# Mutating a minibinder against a Nitrososphaerota peptidylprolyl isomerase

Target sequence: MTTSNKIAIINTTQGSIGIEFFPKAAPKHVENFIKLANESFYDGTIFHRIAPGFVIQGGDPNTKGNSSDRNSWGQGGPGYTINAEFNDIPHQRGIVSMARSSDPNSAGSQFFIVLKDSNFLDKQYTVFGRVISGMDVVDKIAALQTVGGSGSHKEQPVNLENARVISIRIEDR

Starting minibinder, 72 residues: MKFMKYLKKVSEKLEPPVQELAQIFKSKYRKRFKGKLSKSEIEEYIDLLVKYIKKTFGKKEEKLLKKELGIN

This is the structural model for those sequences.
């Protein structure tokens, strides 16, 4: 799969976000994201973790629908994992990077967008793309009201529809 | 263990990205995580956390964190 000229358009209820990929830095992660997007895997997911001043995170199939169990959010994936592809691209604002558990080789489908430079993530998470348009849309999502407090749901959006990914299209640049 | 109590306290008070810091720490010590952590492993994590807070929020927040953890 030739991915050097491809971009993704993430259509959200807040607007569209365009991202470009880094297939030389993270070939398997880019391939996986494009595959999942083309399968409509991300359609209806939400940005279920909103950490203002740090990241927004989405791509969990457990977040689909309007009756999903908030206790399951953050735990889902595509039924397989991909190995780390740590690289030299720094986690600067607008970077798209892959979520994981404590196992470095546990990435699946969940990804995050960096809101503010966070160099402690460098070489610990796989950078595979960056925002090239719609960073204002990312910031709108980051400003959404969250549950708050001290519980496990504190970074989750109060209103799911305001954080929903409608679709992701893969386009030639 | 006293260490996990410190993690919770820091997470509640300073809202740092404790999840990612914990993942990085556990990743580094993954094979040893089933057993008890040494003093030096715990101190290394605390040092990483202190450096992150200083860089992200500044000296005032670093001092507050050190006071809460009982270190200089």
């Amino acid at each position: 799969m030739t991915t050097s000229n491809k971009i993704a358009i993430i259509n959200t209820t807040q607007g569209s976000i365009g991202i470009e990929f880094f297939p030389k830095a993270a070939p398997k992660h880019v391939e996986n994201f494009i595959k999942l997007a083309n399968e409509s895997f991300y359609d209806g997911t939400i940005f279920h973790r909103i950490a203002p001043g740090f990241v927004i995170q989405g791509g969990d199939p457990n977040t689909k629908g309007n009756s999903s169990d908030r206790n399951s959010w953050g735990q889902g994936g595509p039924g397989y994992t991909i190995n780390a592809e740590f690289n030299d691209i720094p986690h600067q604002r607008g970077i798209v990077s892959m979520a994981r558990s404590s196992d470095p080789n546990s990435a699946g489908s969940q990804f995050f967008i960096v809101l503010k430079d966070s160099n402690f993530l460098d070489k610990q998470y796989t950078v595979f793309g960056r925002v090239i348009s719609g960073m204002d849309v990312v910031d709108k999502i980051a400003a959404l009201q969250t549950v708050g407090g001290s519980g496990s749901h504190k970074e989750q959006p109060v209103n799911l529809e305001n954080a929903r990914v409608i679709s992701i299209r893969i386009e030639d640049r | 263990m006293k260490f996990m109590k410190y993690l919770k306290k820091v997470s509640e008070k300073l809202e740092p990205p404790v999840q990612e810091l914990a993942q990085i720490f556990k990743s580094k010590y993954r094979k040893r995580f089933k057993g008890k952590l040494s003093k030096s492993e715990i101190e290394e994590y605390i040092d990483l956390l202190v450096k992150y807070i200083k860089k992200t929020f500044g000296k005032k927040e670093e001092k507050l964190l050190k006071k809460e953890l009982g270190i200089n």

The target is a peptidylprolyl isomerase from Nitrososphaerota. Its site combines hydrophobic side chains (F54, F112, F120, L121, Y125) with polar R49 and Q57, bordered by loops carrying S102, D103, K154 and E155. The binder initially meets it through helix 2.

All structures and outcomes here are computed predictions, not measurements. Each step mutates the parent, meaning the best design so far.

## Step 1: I24T

Problem: Is I24T harmful or helpful?

Solution: Very harmful, the prediction suggests. The parent's I24, in helix 2, rests against target F120, Q124 and Y125. With threonine, the binder cannot be placed reliably, perhaps because a smaller, polar side chain covers this patch poorly.

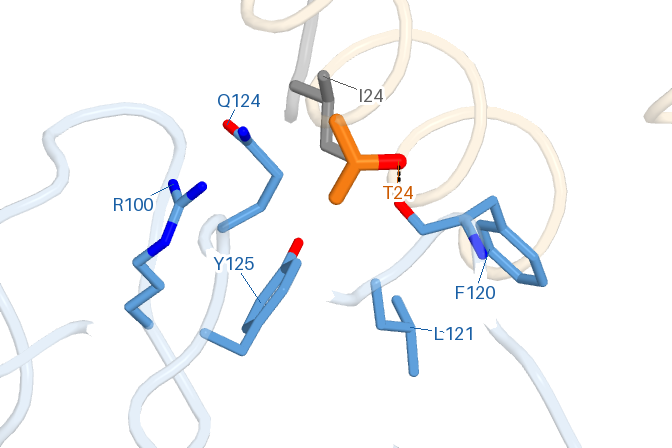
I24T, with the old side chain gray, the new one orange, and target residues including F120, Q124 and Y125 blue. Here and below, any dashes link polar atoms that lie close in one sampled model; the text counts only contacts that most of the models share.

## Step 2: E20V

Problem: Is the E20V variant a stronger binder than the parent, or a weaker one?

Solution: A much weaker one, as modelled. Binder E20, in helix 2, forms a salt bridge with target R49, touches F54, L121 and Y125, and makes a backbone hydrogen bond with Y125. Valine gives up the charge, probably with little in return, and no dependable pose emerges.

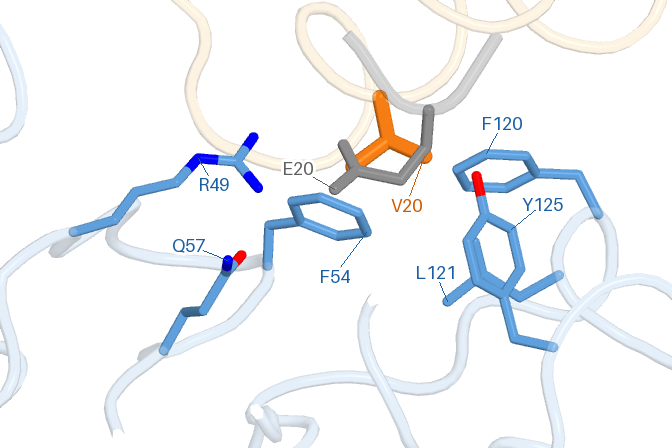
E20V overlaid on the parent's pose, near target R49, F54 and Y125.

## Step 3: P17S and T56D

Problem: If we make P17S and T56D, do we lose affinity?

Solution: Yes, predicted affinity falls sharply, and the docking becomes uncertain. Binder P17, in helix 2, lies against target F54 and F120, while T56, in helix 3, has no steady contact. Losing proline's nonpolar ring is a plausible cause, but the mutations cannot be separated.

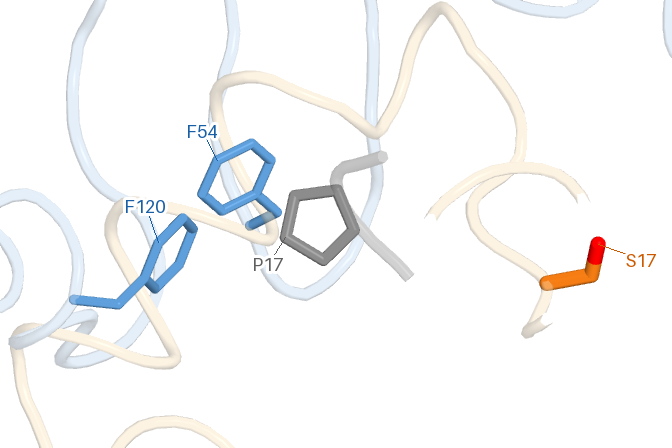
P17S overlaid on the parent's pose, beside target F54 and F120.

## Step 4: K55E

Problem: For binding, is K55E an upgrade or a downgrade?

Solution: Neither; it is a predicted sideways move, and the parent stays. Neither lysine nor glutamate holds a target contact from this helix 3 position, which may be why reversing the charge matters little.

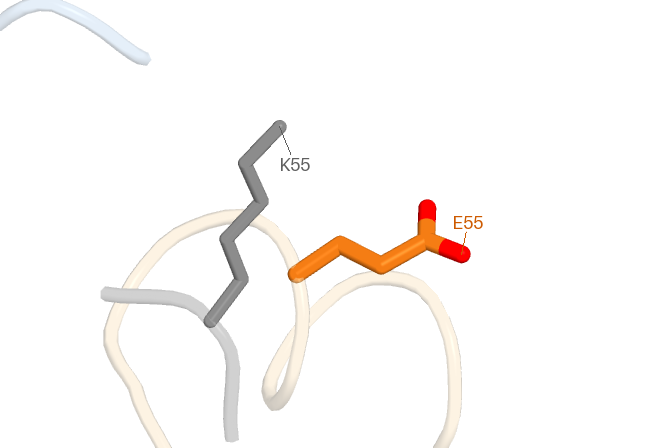
K55E, with the parent overlaid on the new pose and no target residue close enough to draw.

## Step 5: E20P

Problem: I only have budget for variants that improve binding. Does E20P qualify?

Solution: It doesn't; computed binding drops steeply, with no trustworthy pose. Proline cannot replace the salt bridge to target R49 and, lacking a backbone NH, may also distort helix 2.

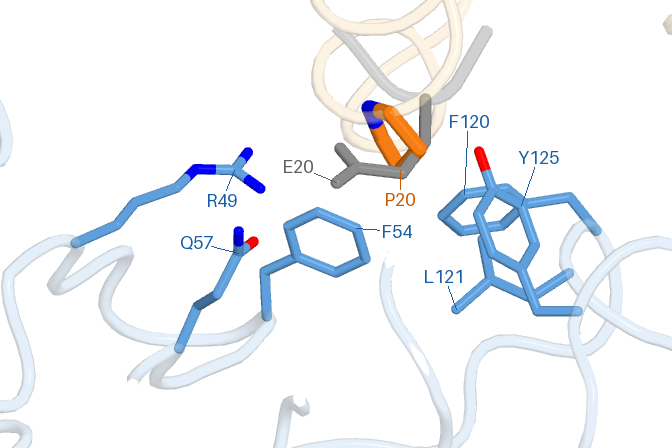
E20P, near target R49, F54 and Y125.

## Step 6: E20L

Problem: What consequence does E20L have for binding?

Solution: Predicted binding becomes much weaker, and the binder's placement is unresolved. Although hydrophobic target residues surround this position, leucine apparently cannot repay the lost pairing with R49.

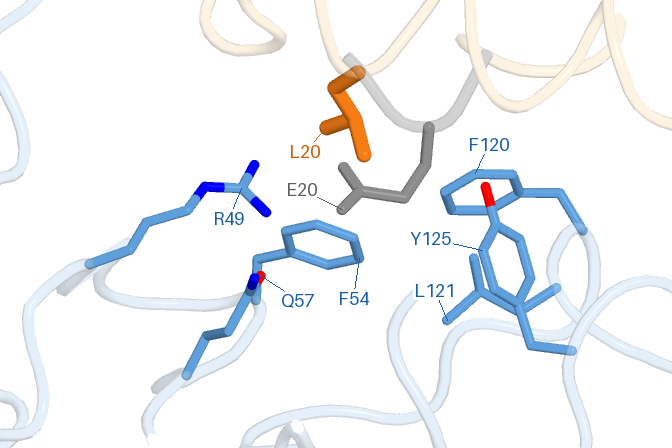
E20L overlaid on the parent's pose, among target R49, F54 and L121.

## Step 7: Y52G

Problem: Is Y52G harmful or helpful?

Solution: Harmful, by prediction. Binder Y52 only grazes target F120, so direct contact hardly explains why the variant lacks a reliable pose. Flexible glycine may destabilize helix 3, where it sits.

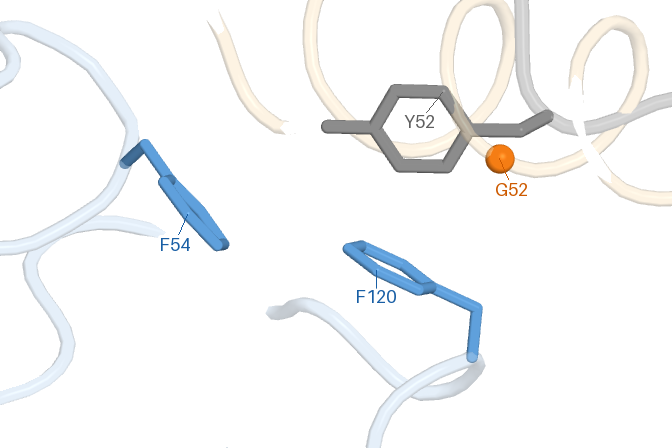
Y52G, with target F54 and F120.

## Step 8: Q19E

Problem: Does Q19E give a stronger binder than the parent, or a weaker one?

Solution: A weaker one is predicted, with uncertain docking. Binder Q19, in helix 2, brushes target R49 and Q57. Glutamate might seem suited to a nearby arginine, so these contacts leave the result unexplained.

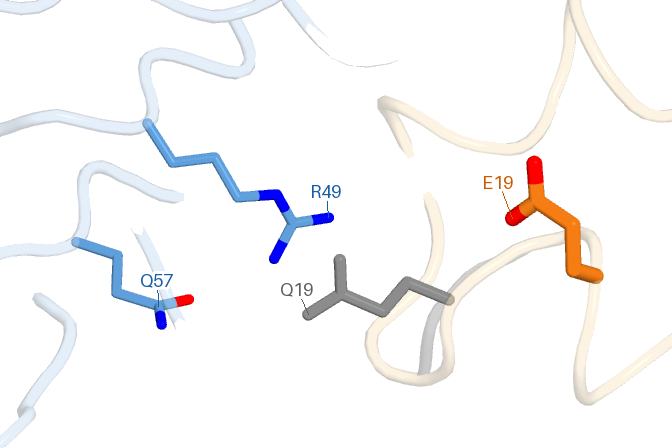
Q19E overlaid on the parent's pose, near target R49 and Q57.

## Step 9: E15L and L21E

Problem: If we make E15L and L21E, do we lose affinity?

Solution: Yes, modelled affinity falls heavily, and no convincing complex emerges. In the parent, loop residue E15 lightly touches target K154, and L21 in helix 2 skims F120. A charge beside that aromatic ring could be costly, though either mutation may be responsible.

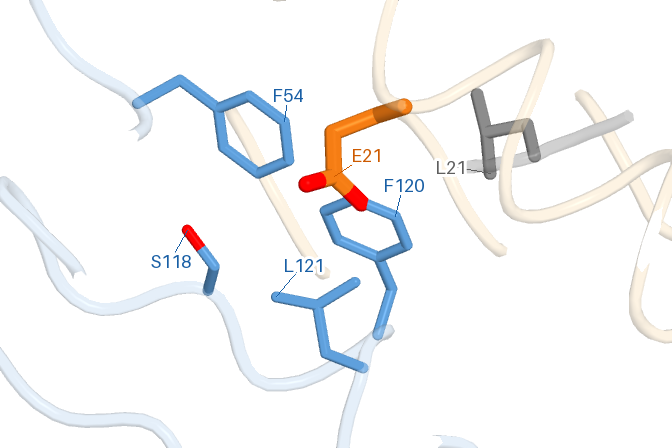
L21E overlaid on the parent's pose, near target F54, F120 and L121.

## Step 10: I24Y

Problem: For binding, is I24Y an upgrade or a downgrade?

Solution: A large predicted downgrade. Isoleucine's fit against target F120, Q124 and Y125 gives way to an uncertain pose. Since threonine also fares badly, this spot probably prefers a medium-sized, nonpolar side chain.

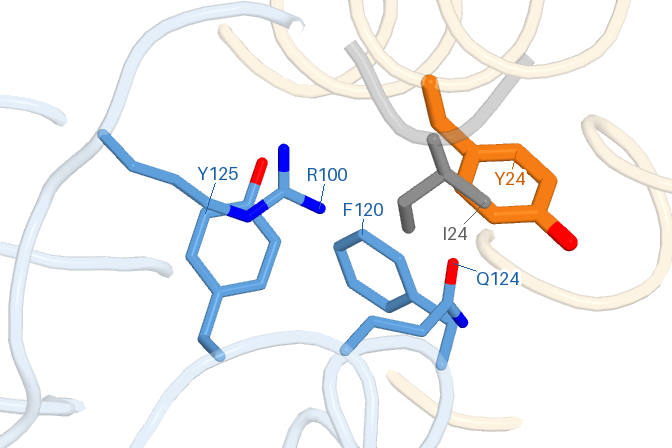
I24Y, beside target F120, Q124 and Y125.

## Step 11: E20F

Problem: My budget covers only variants that improve binding. Does E20F qualify?

Solution: It qualifies; predicted binding rises greatly, and this becomes the parent. Binder F20 trades the salt bridge for packing against target R49, still touches F54, L121 and Y125, and also reaches V55, F112 and F120. A flat aromatic ring seems to fill this pocket as valine and leucine cannot.

Elsewhere, binder E12 and L14 gain backbone hydrogen bonds to target K154, and E12 meets S152. Binder Q23 loses its hydrogen bonds to target R100 and Y125.

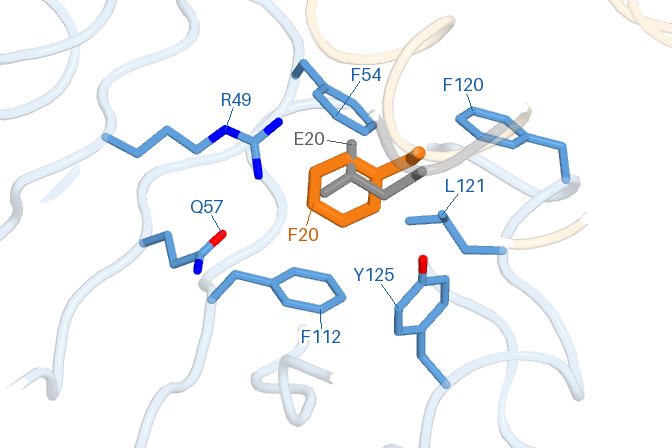
E20F, among target R49, F54, F112, F120 and Y125.

## Step 12: E15P and P16S

Problem: What do E15P and P16S together do to binding?

Solution: Computed binding becomes much stronger, and both are carried forward. In helix 2, binder P16 lies against target A51, F54 and E155. Its replacement, S16, keeps F54 and hydrogen-bonds to R49 and E155, adding a backbone bond to E155, although binder P17 loses contact with F120.

In the binder's loop, E15 has no steady contact and P15 only grazes target K154 and E155. Serine's bonds and a stiffer loop could both help, but neither mutation is tested alone.

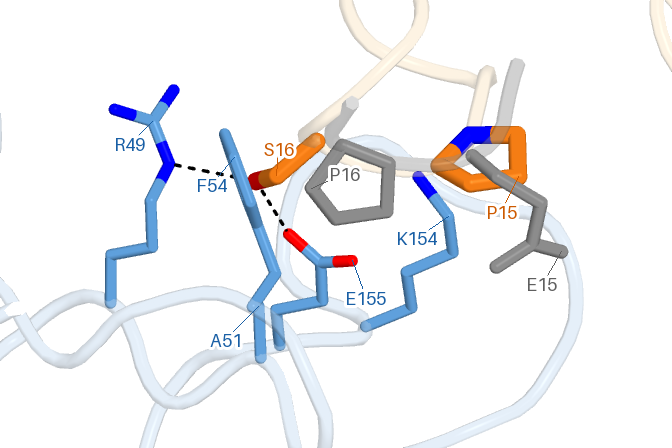
E15P and P16S, with target R49, F54, K154 and E155.

## Step 13: F20D

Problem: Is F20D harmful or helpful?

Solution: Harmful, as modelled. Aspartate restores a salt bridge to target R49 and touches F54 and F120, but loses F112, L121 and Y125. Binder S16 also loses its backbone bond to E155, and binder Q19 its hydrogen bond to R49. The charge pair appears worth less than a filled pocket.

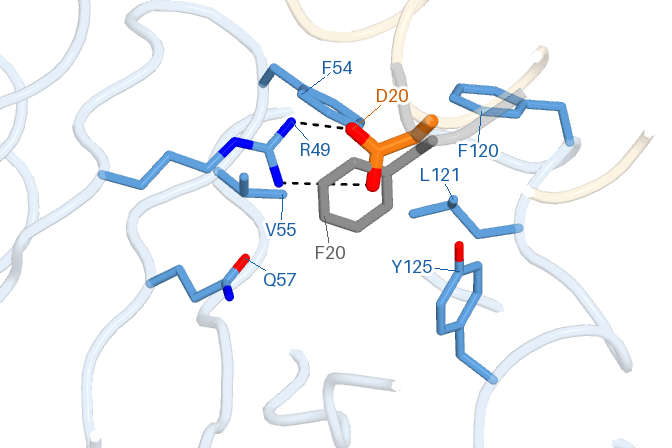
F20D, near target R49, F54 and F120.

## Step 14: A22I

Problem: Is the A22I variant a stronger binder than the parent, or a weaker one?

Solution: A stronger one, by prediction, and it becomes the parent. Neither residue at this helix 2 position steadily touches the target, and binder K13 loses a backbone hydrogen bond to target K154. Contacts do not explain the gain; better packing within the binder is one possibility.

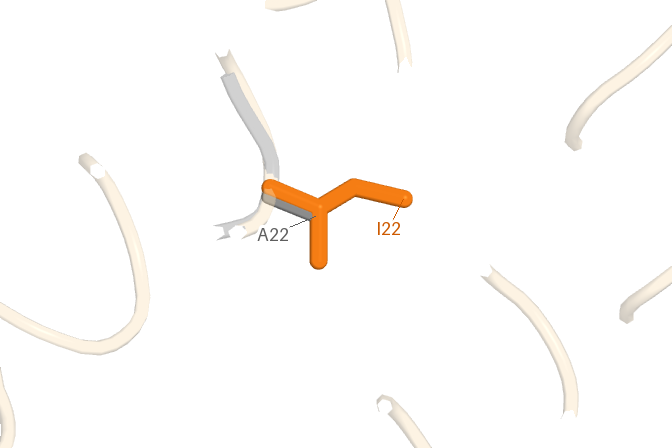
A22I, with no target residue near enough to draw.

## Step 15: F20V

Problem: If we make F20V, do we lose affinity?

Solution: Yes, expected affinity falls. Valine retains target F54, F120 and Y125 but misses R49, F112 and L121, and binder K26 leaves target S102. Unlike in step 2, the valine variant has a defined pose, but the side chain looks too short for the pocket.

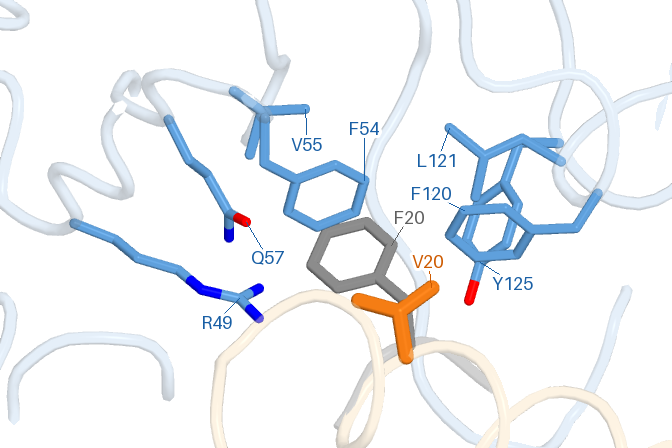
F20V, among target F54, F120 and Y125.

## Step 16: F20Y

Problem: For binding, is F20Y an upgrade or a downgrade?

Solution: A predicted downgrade. Tyrosine keeps most of the ring's contacts and adds a hydrogen bond to target Q57 and a backbone bond with Y125, but loses F120. Accommodating the hydroxyl may shift the ring, or cost more in shed water than the bonds return.

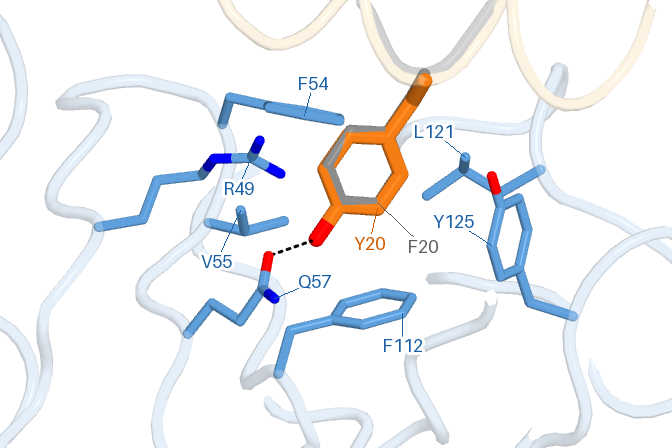
F20Y, with target Q57, F112 and Y125.

## The resulting design

The best design carries E15P, P16S, E20F and A22I. It is predicted to bind far better than the start, with a confidently modelled interface.

Final sequence: MKFMKYLKKVSEKLPSPVQFLIQIFKSKYRKRFKGKLSKSEIEEYIDLLVKYIKKTFGKKEEKLLKKELGIN

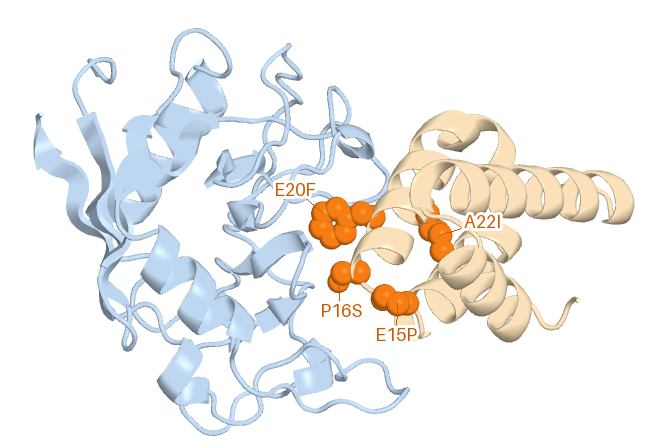
The whole final complex, with the target pale blue, the binder pale orange and the mutated side chains as orange spheres.

## What this target wants

The predictions favor a helix anchored by phenylalanine at binder position 20, against target R49, F54, F112, F120, L121 and Y125. Acidic residues, valine, leucine, proline and even tyrosine do less well there. They also favor isoleucine at 24 over threonine or tyrosine, covering target F120, Q124 and Y125.

Around this core, the favored design makes polar contacts. Binder S16, introduced alongside P15, bonds to target R49 and E155, and binder Q19 to R49. Binder E12 and L14 make backbone bonds with target K154, while binder Q23 and S27 engage target S102, and R30 pairs with target D103. Isoleucine is preferred to alanine at binder position 22 despite making no steady contact.

The predictions discourage glutamate at 19 and glycine at 52. More tentatively, since the mutations come in pairs, they discourage polar or charged replacements for binder P17, L21 and T56, which end up against target F54 or F120.